# Mutating a nanobody against Nosema thioredoxin

Target: MPLTVYKYAKKEQVEEKIKSLQTGAVIVFGIRPCGPCTVLESFINSWRPEISINLFELKAPEFEDMEDYRKKFDLKLFPTVSIVDKNMKIVETQIIPGGNKNVFINLVMKHKSLFE

Starting nanobody: QVQLVESGGGSVQAGGSLRLSCAASGYTISDLVIGWFRQAPGKEREGVAALSARDDYTYYADSVKGRFTVSLDNAKNTVYLQMNSLKPEDTALYYCAAIDYDYSAGYYPDGYAYWGQGTQVTVSA

Predicted starting complex, target first:
Amino acid sequence: MPLTVYKYAKKEQVEEKIKSLQTGAVIVFGIRPCGPCTVLESFINSWRPEISINLFELKAPEFEDMEDYRKKFDLKLFPTVSIVDKNMKIVETQIIPGGNKNVFINLVMKHKSLFE
Amino acid sequence: QVQLVESGGGSVQAGGSLRLSCAASGYTISDLVIGWFRQAPGKEREGVAALSARDDYTYYADSVKGRFTVSLDNAKNTVYLQMNSLKPEDTALYYCAAIDYDYSAGYYPDGYAYWGQGTQVTVSA
């Protein structure tokens, strides 16, 4: 089952894509500099989940609208991962300390019904 | 408990250089992400540069790229901000801030857990 990773610069692109997918999404928030963000990103690059997942890697400053999303998702620390439904309503948001893959996998798979 | 002490501020003419220091105690500097921030009168505090000391990953605001450099001295548990080609618009109170390496706040000040008291930099035309 494929993991599809989207990297957009603008929030409008993110929101438009999520709306078109008709399924929940995983949003990974990162920032420069951030060693743990890089650890998590490296894991995501190699990750082969058993279900289809649409994942958005949004990393400041390349993602230009992080200030808006910091307010929307109440972000203070990175890396942070948010699970949203097909209407981009926030289901759960967690900081991923150290970029720990097990914390990340557990969060995503807890909500697997949103991606089926 | 982490304590951060800035030093090296002062007055300089445009085109000059200064080096700020941020000495940390209570933590090994390589276990921290260090951010440099500045606040000019009447303006909000803004991120200038940041360093993930363990990985030597850095960030610089566009306004300072090519002029400012962050470096590390592990033996002195100190981070430096070298400021070259200074401009009057660089005039501000400069702060260092830190957070545990397991996290980052990058250039966003409200995520940092530990703050110095600040050191003044004044650049005259």

The site on this thioredoxin comprised Ile31 through Pro36, Ala60 and Pro61, a helix bearing Met66, Glu67 and Arg70, and the segments Lys76 to Pro79 and Ile95 to Gly98. The nanobody approached it with its CDR2 and CDR3 loops. Numbering runs sequentially along each chain, following no antibody scheme.

All structures and effects here were predicted, and binding was never measured. Each design mutated the best binder so far, called the parent.

## Gly111Tyr

Gly111, in CDR3, grazed the target's Lys76 and Leu77. The Gly111Tyr variant was dropped, with far worse predicted binding. No reliable complex emerged, perhaps because a ring needs room that glycine does not.

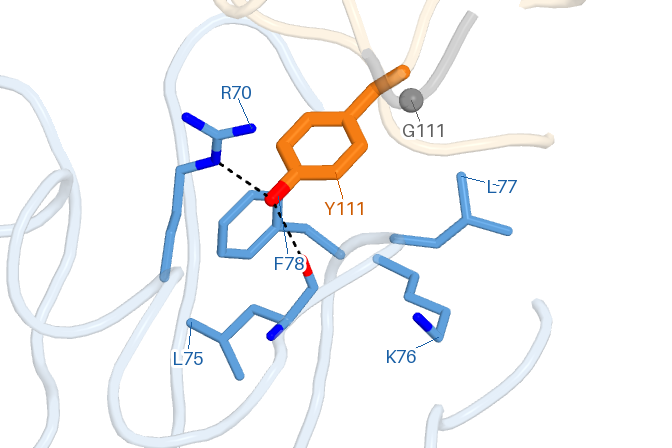
Gly111Tyr near target Lys76 and Leu77, with old side chains gray, new ones orange and target residues blue. In every panel, a dashed line is a polar contact in that particular model; the discussion ignores those that don't recur across predictions.

## Ser52Val/Tyr107Gly

Ser52, in CDR2, brushed target Pro33 and Gly35, while Tyr107, in CDR3, rested on Ile31. Versus the parent, Ser52Val/Tyr107Gly was predicted to bind far worse. Gly107 made no stable contact, and the binder's packing on target Gly35 disappeared. Removing the ring plausibly cost hydrophobic burial, though valine may have contributed.

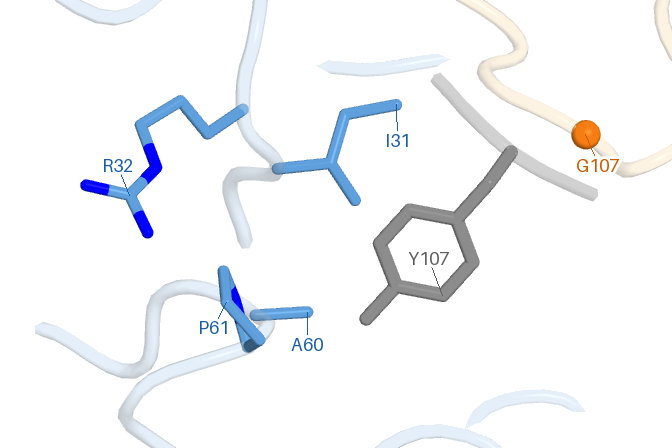
Tyr107Gly beside target Ile31, Ala60 and Pro61.

## Leu51Arg/Ser52Asp

Both CDR2 residues lightly touched target Pro33, and Ser52 also grazed Gly35. The Leu51Arg/Ser52Asp variant was expected to leave the binder better able to bind, and became the parent.

Arg51 stayed peripheral, but Asp52 packed on target Pro33 and hydrogen-bonded to the Gly35 backbone. Binder Asp55 gained a bond to the target's Cys34 backbone. Carboxylates suit exposed backbone NH groups, which may explain the gain, although neither mutation was tested alone.

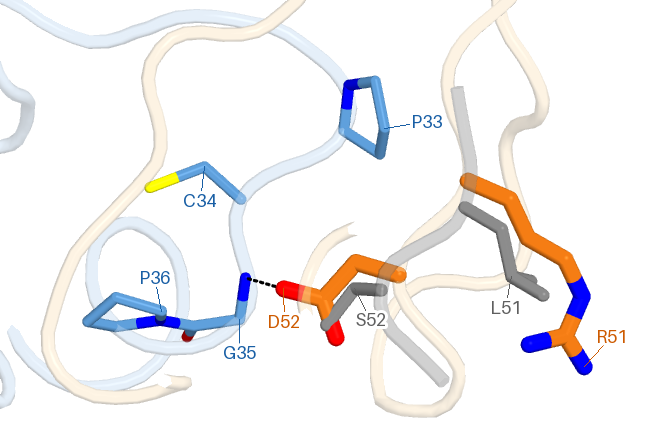
Leu51Arg/Ser52Asp beside target Pro33, Cys34 and Gly35.

## Tyr59Val

Tyr59, in CDR2, skimmed target Arg32 and Pro33. The Tyr59Val variant was discarded, as modelled binding was much weaker. Valine packed on Pro33, but binder Tyr107 lost its hold on target Ile31. Tyr59 may therefore have supported neighbouring binder residues.

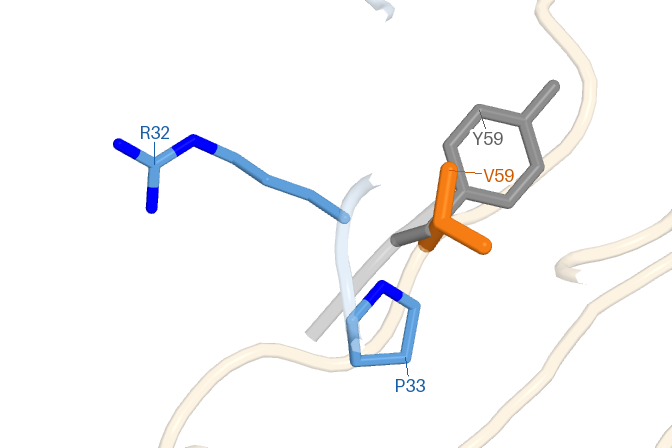
Tyr59Val near target Arg32 and Pro33.

## Ala50Leu/Gly106Tyr

Ala50, in CDR2, sat against target Pro33, and Gly106, in CDR3, grazed Ile31 and Pro33. Relative to the parent, Ala50Leu/Gly106Tyr had far poorer predicted binding. Leu50 kept its contact and Tyr106 reached target Ile31 and Ala60, but binder Tyr107 and Tyr108 both came off Ile31. The added bulk apparently displaced existing packing.

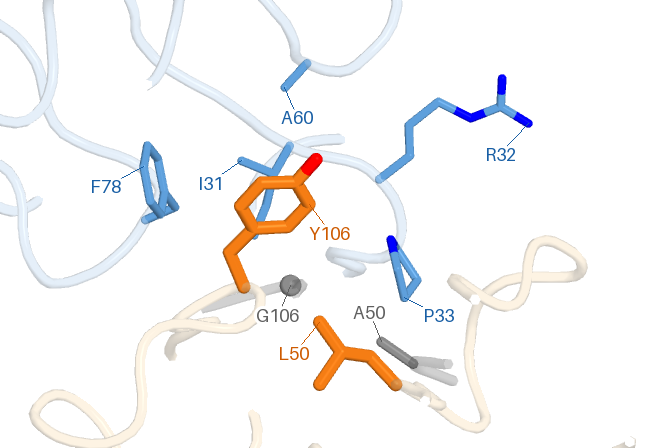
Ala50Leu/Gly106Tyr around target Ile31, Pro33 and Ala60.

## Asp55Tyr/Tyr107Trp

Asp55 packed on target Pro33 and bonded to the Cys34 backbone, while Tyr107 lay on Ile31. The Asp55Tyr/Tyr107Trp variant was predicted to leave the binder far less able to bind.

Tyr55 moved to target Gly35 and Pro36, and Trp107 only brushed Ile31. Binder Ala50 and Asp52 lost their grip on the target loop, suggesting that a large ring had unseated CDR2.

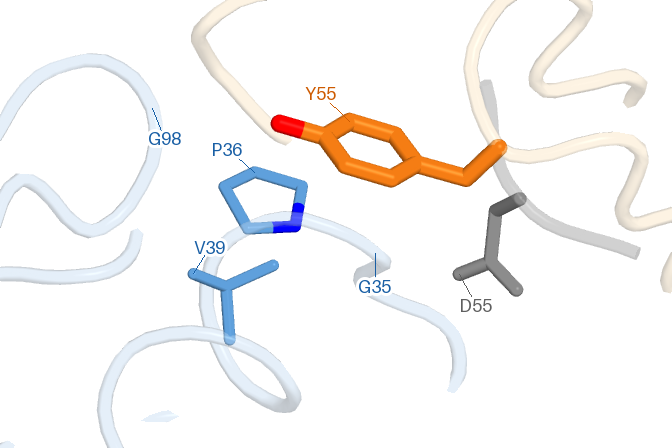
Asp55Tyr near target Gly35 and Pro36, with the old binder laid onto the new pose.

## Ser104Asn/Tyr108His

In CDR3, Ser104 packed on target Cys34 and hydrogen-bonded to the Pro33 and Phe78 backbones. Tyr108 covered target Ile31, Met66 and Arg70. The Ser104Asn/Tyr108His variant was rejected, with much worse computed binding. The complex could not be placed confidently, and either change could have disrupted a well-connected position.

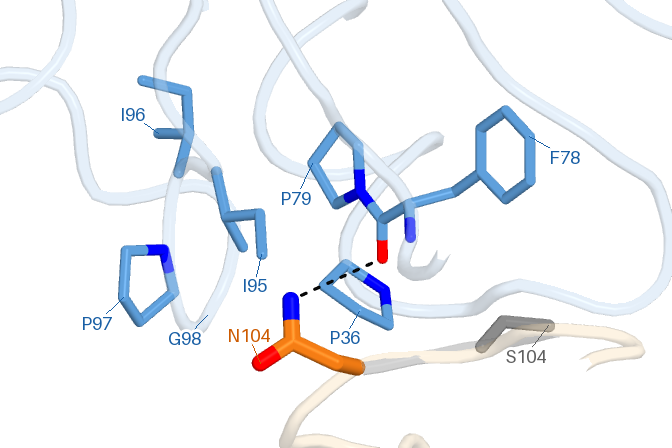
Ser104Asn with target Pro36, Phe78 and Pro97.

## Ala50Tyr/Gly111Asp

Ala50 contacted target Pro33, and Gly111 lay at the edge of Lys76 and Leu77. Against the parent, Ala50Tyr/Gly111Asp was modelled to bind far worse. No dependable pose was found. As in earlier designs, enlarging these small residues may have caused crowding.

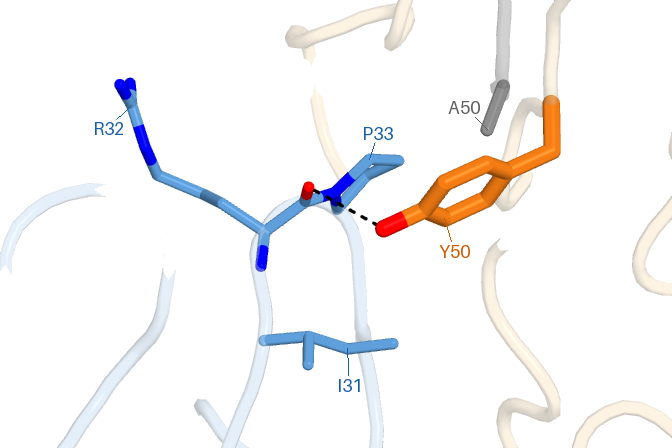
Ala50Tyr beside target Ile31, Arg32 and Pro33.

## Asp102Gln

Asp102, in CDR3, packed on target Gly98 and shared a backbone-to-backbone hydrogen bond with it. The Asp102Gln variant was expected to make the binder better at binding, and was carried forward. The backbone bond persisted and no new contact explained the gain. A neutral amide may be cheaper to bury partly than a carboxylate.

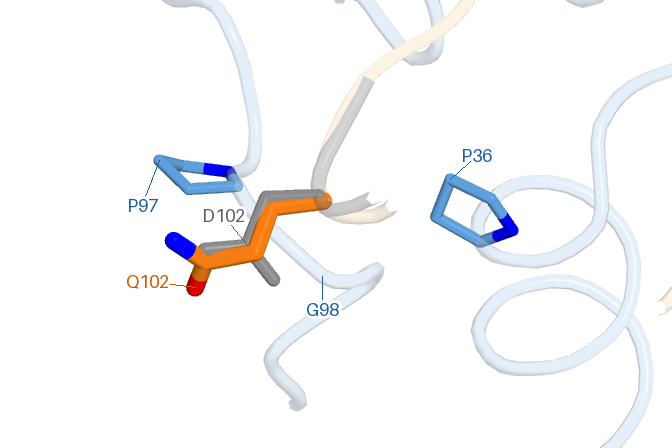
Asp102Gln near target Pro97 and Gly98.

## Gln102Glu/Tyr108Val

Gln102 held that bond to target Gly98, and Tyr108 spanned Ile31, Met66 and Arg70. The Gln102Glu/Tyr108Val variant was set aside, with worse predicted binding.

Glu102 retained the bond, but Val108 reached only target Arg70, whose salt bridge with binder Asp110 broke. Binder Tyr107 gained a hydrogen bond to target Glu67. The smaller side chain, the restored charge or both may have outweighed it.

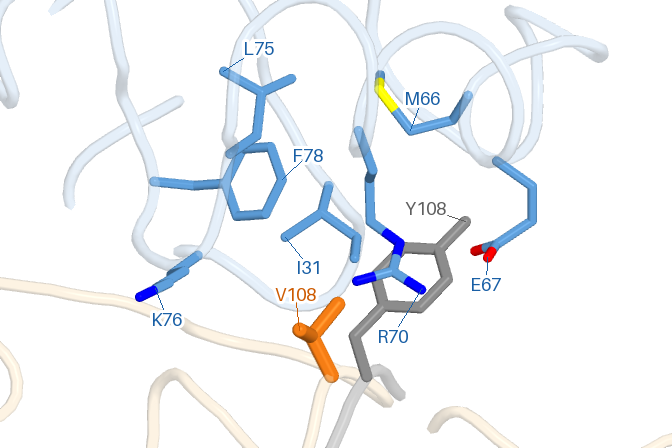
Tyr108Val among target Ile31, Met66 and Arg70.

## Ser104Thr

Ser104 bridged target Pro33, Cys34 and Phe78. Versus the parent, Ser104Thr was computed to bind worse. Threonine kept the Cys34 packing and the Phe78 backbone bond but lost the bond to Pro33. Its extra methyl probably prevented the hydroxyl from lining up in a tight space.

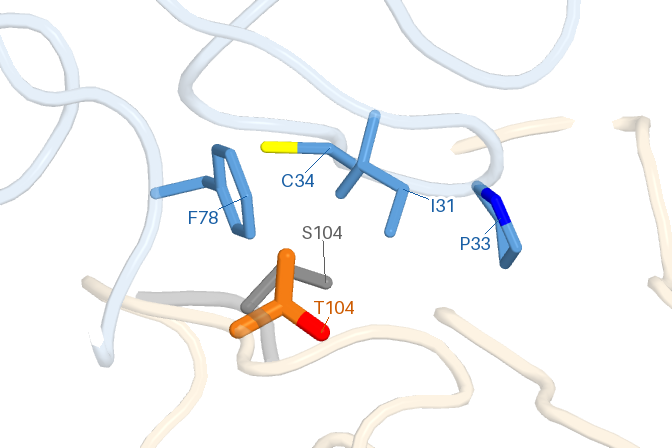
Ser104Thr between target Pro33, Cys34 and Phe78.

## Tyr101Lys/Tyr107Trp

Tyr101, in CDR3, by now only grazed target Pro36, while Tyr107 packed on Ile31. The Tyr101Lys/Tyr107Trp variant was predicted to leave the binder better able to bind, and became the parent.

Lys101 remained marginal, whereas Trp107 spread across target Ile31, Ala60 and Pro61. The broad indole plausibly suited this nonpolar patch, though lysine's share is unknown. The same tryptophan had fared badly alongside Asp55Tyr, so context mattered.

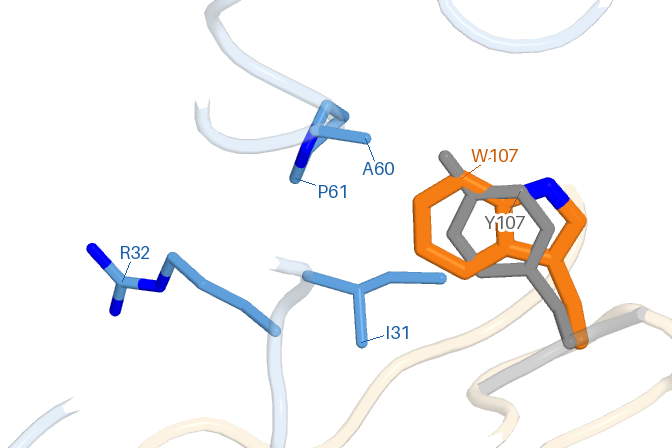
Tyr107Trp against target Ile31, Ala60 and Pro61.

## Ser104Trp/Ala105Met

Ser104 linked target Pro33, Cys34 and Phe78, and its neighbour Ala105 skimmed Ile31 and Lys76 through Phe78. The Ser104Trp/Ala105Met variant was dropped, with far weaker expected binding. It yielded no trustworthy pose. Where even threonine had been unfavorable, two bulky residues probably could not fit.

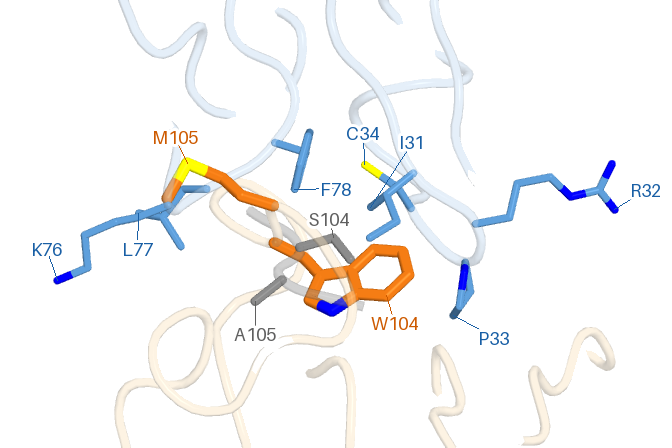
Ser104Trp/Ala105Met laid onto the parent's pose, near target Pro33, Cys34 and Phe78.

## Trp107Phe

Trp107 covered target Ile31, Ala60 and Pro61. Compared with the parent, Trp107Phe was predicted to bind much worse. Phenylalanine found no lasting contact, and binder Asp55 and Tyr57 also lost contacts with the target loop. Aromaticity alone seemed insufficient, and the indole's reach or polar NH may have mattered.

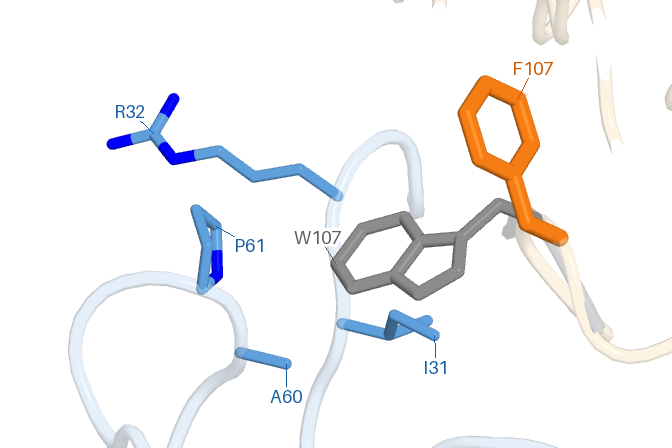
Trp107Phe beside target Ile31, Ala60 and Pro61.

## Asp52Gly/Lys101Trp

Asp52 packed on target Pro33 and bonded to the Gly35 backbone, while Lys101 brushed Pro36. The Asp52Gly/Lys101Trp variant was expected to leave the binder less able to bind. Trp101 added no packing, Gly52 lacked the hydrogen bond, and neighbouring CDR2 contacts loosened. Losing aspartate was the likelier cause, though it was not isolated.

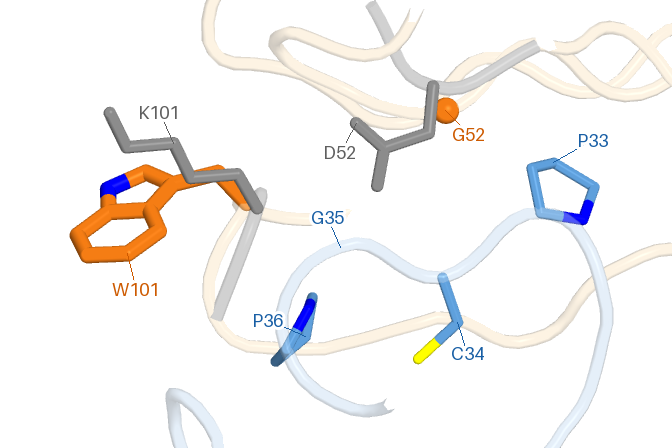
Asp52Gly/Lys101Trp along target Pro33, Gly35 and Pro36.

## Tyr108Asn/Asp110Phe

Tyr108 lay on target Ile31 and Arg70, and Asp110, also in CDR3, formed a salt bridge with that arginine. The Tyr108Asn/Asp110Phe variant was discarded, with far worse modelled binding. Asn108 contacted only Arg70, and Phe110 had no consistent partner. Giving up both ring packing and charge pairing probably weakened this edge of the interface.

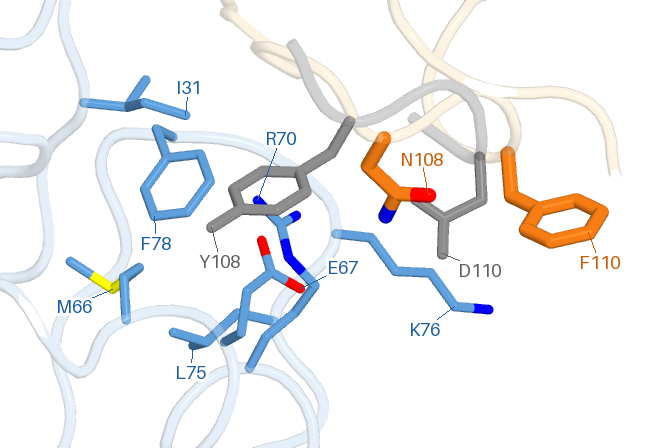
Tyr108Asn/Asp110Phe near target Ile31, Met66 and Arg70.

## Asp55Met

Asp55 rested on target Pro33 and hydrogen-bonded to the Cys34 backbone. Versus the parent, Asp55Met was predicted to bind about equally well, and was not retained. Methionine packed on both residues, so flexible nonpolar contact may have offset the missing bond.

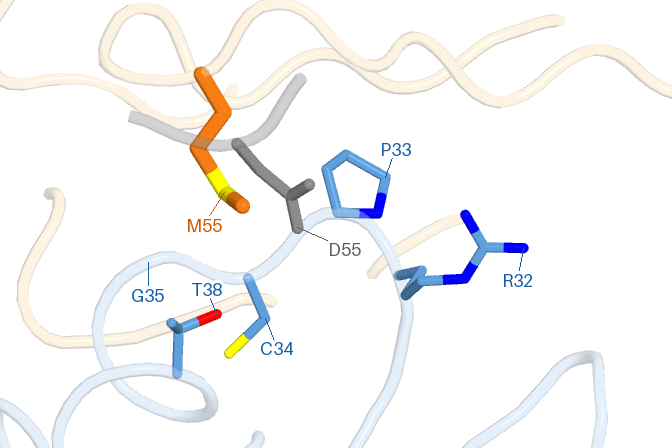
Asp55Met beside target Pro33 and Cys34.

## The resulting binder

The best design carried Leu51Arg/Ser52Asp/Tyr101Lys/Asp102Gln/Tyr107Trp. It was predicted to bind far better than the starting nanobody, with a confidently modelled interface.

Final sequence: QVQLVESGGGSVQAGGSLRLSCAASGYTISDLVIGWFRQAPGKEREGVAARDARDDYTYYADSVKGRFTVSLDNAKNTVYLQMNSLKPEDTALYYCAAIDKQYSAGWYPDGYAYWGQGTQVTVSA

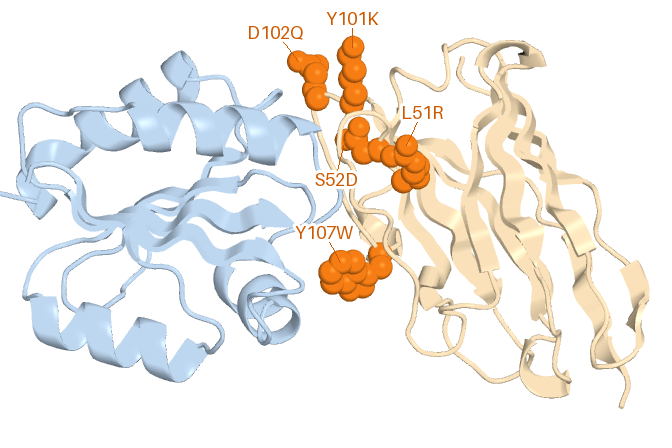
The final complex, with the target pale blue, the binder pale orange and mutated side chains as orange spheres.

## What the target wants

Along the target's Pro33 to Gly35 stretch, the predictions favored compact polar residues that hydrogen-bond to backbone, notably binder Asp52 and Ser104. Position 55 accepted aspartate or methionine. Opposite target Gly98, binder position 102 supplied a backbone bond and did better as glutamine than as aspartate.

They also favored broad aromatic cover, with binder Trp107 on target Ile31, Ala60 and Pro61, and binder Tyr108 on Ile31 and Arg70, alongside Asp110 to pair with that arginine. Binder Tyr57, Ile99 and Tyr103 supplied further packing but were never varied.

The predictions argued against enlarging Ser104 or Gly111 and against shrinking Tyr59 or Trp107. Evidence from paired mutations also discouraged bulk at binder positions 50, 105 and 106, tyrosine at 55, and smaller residues at 108.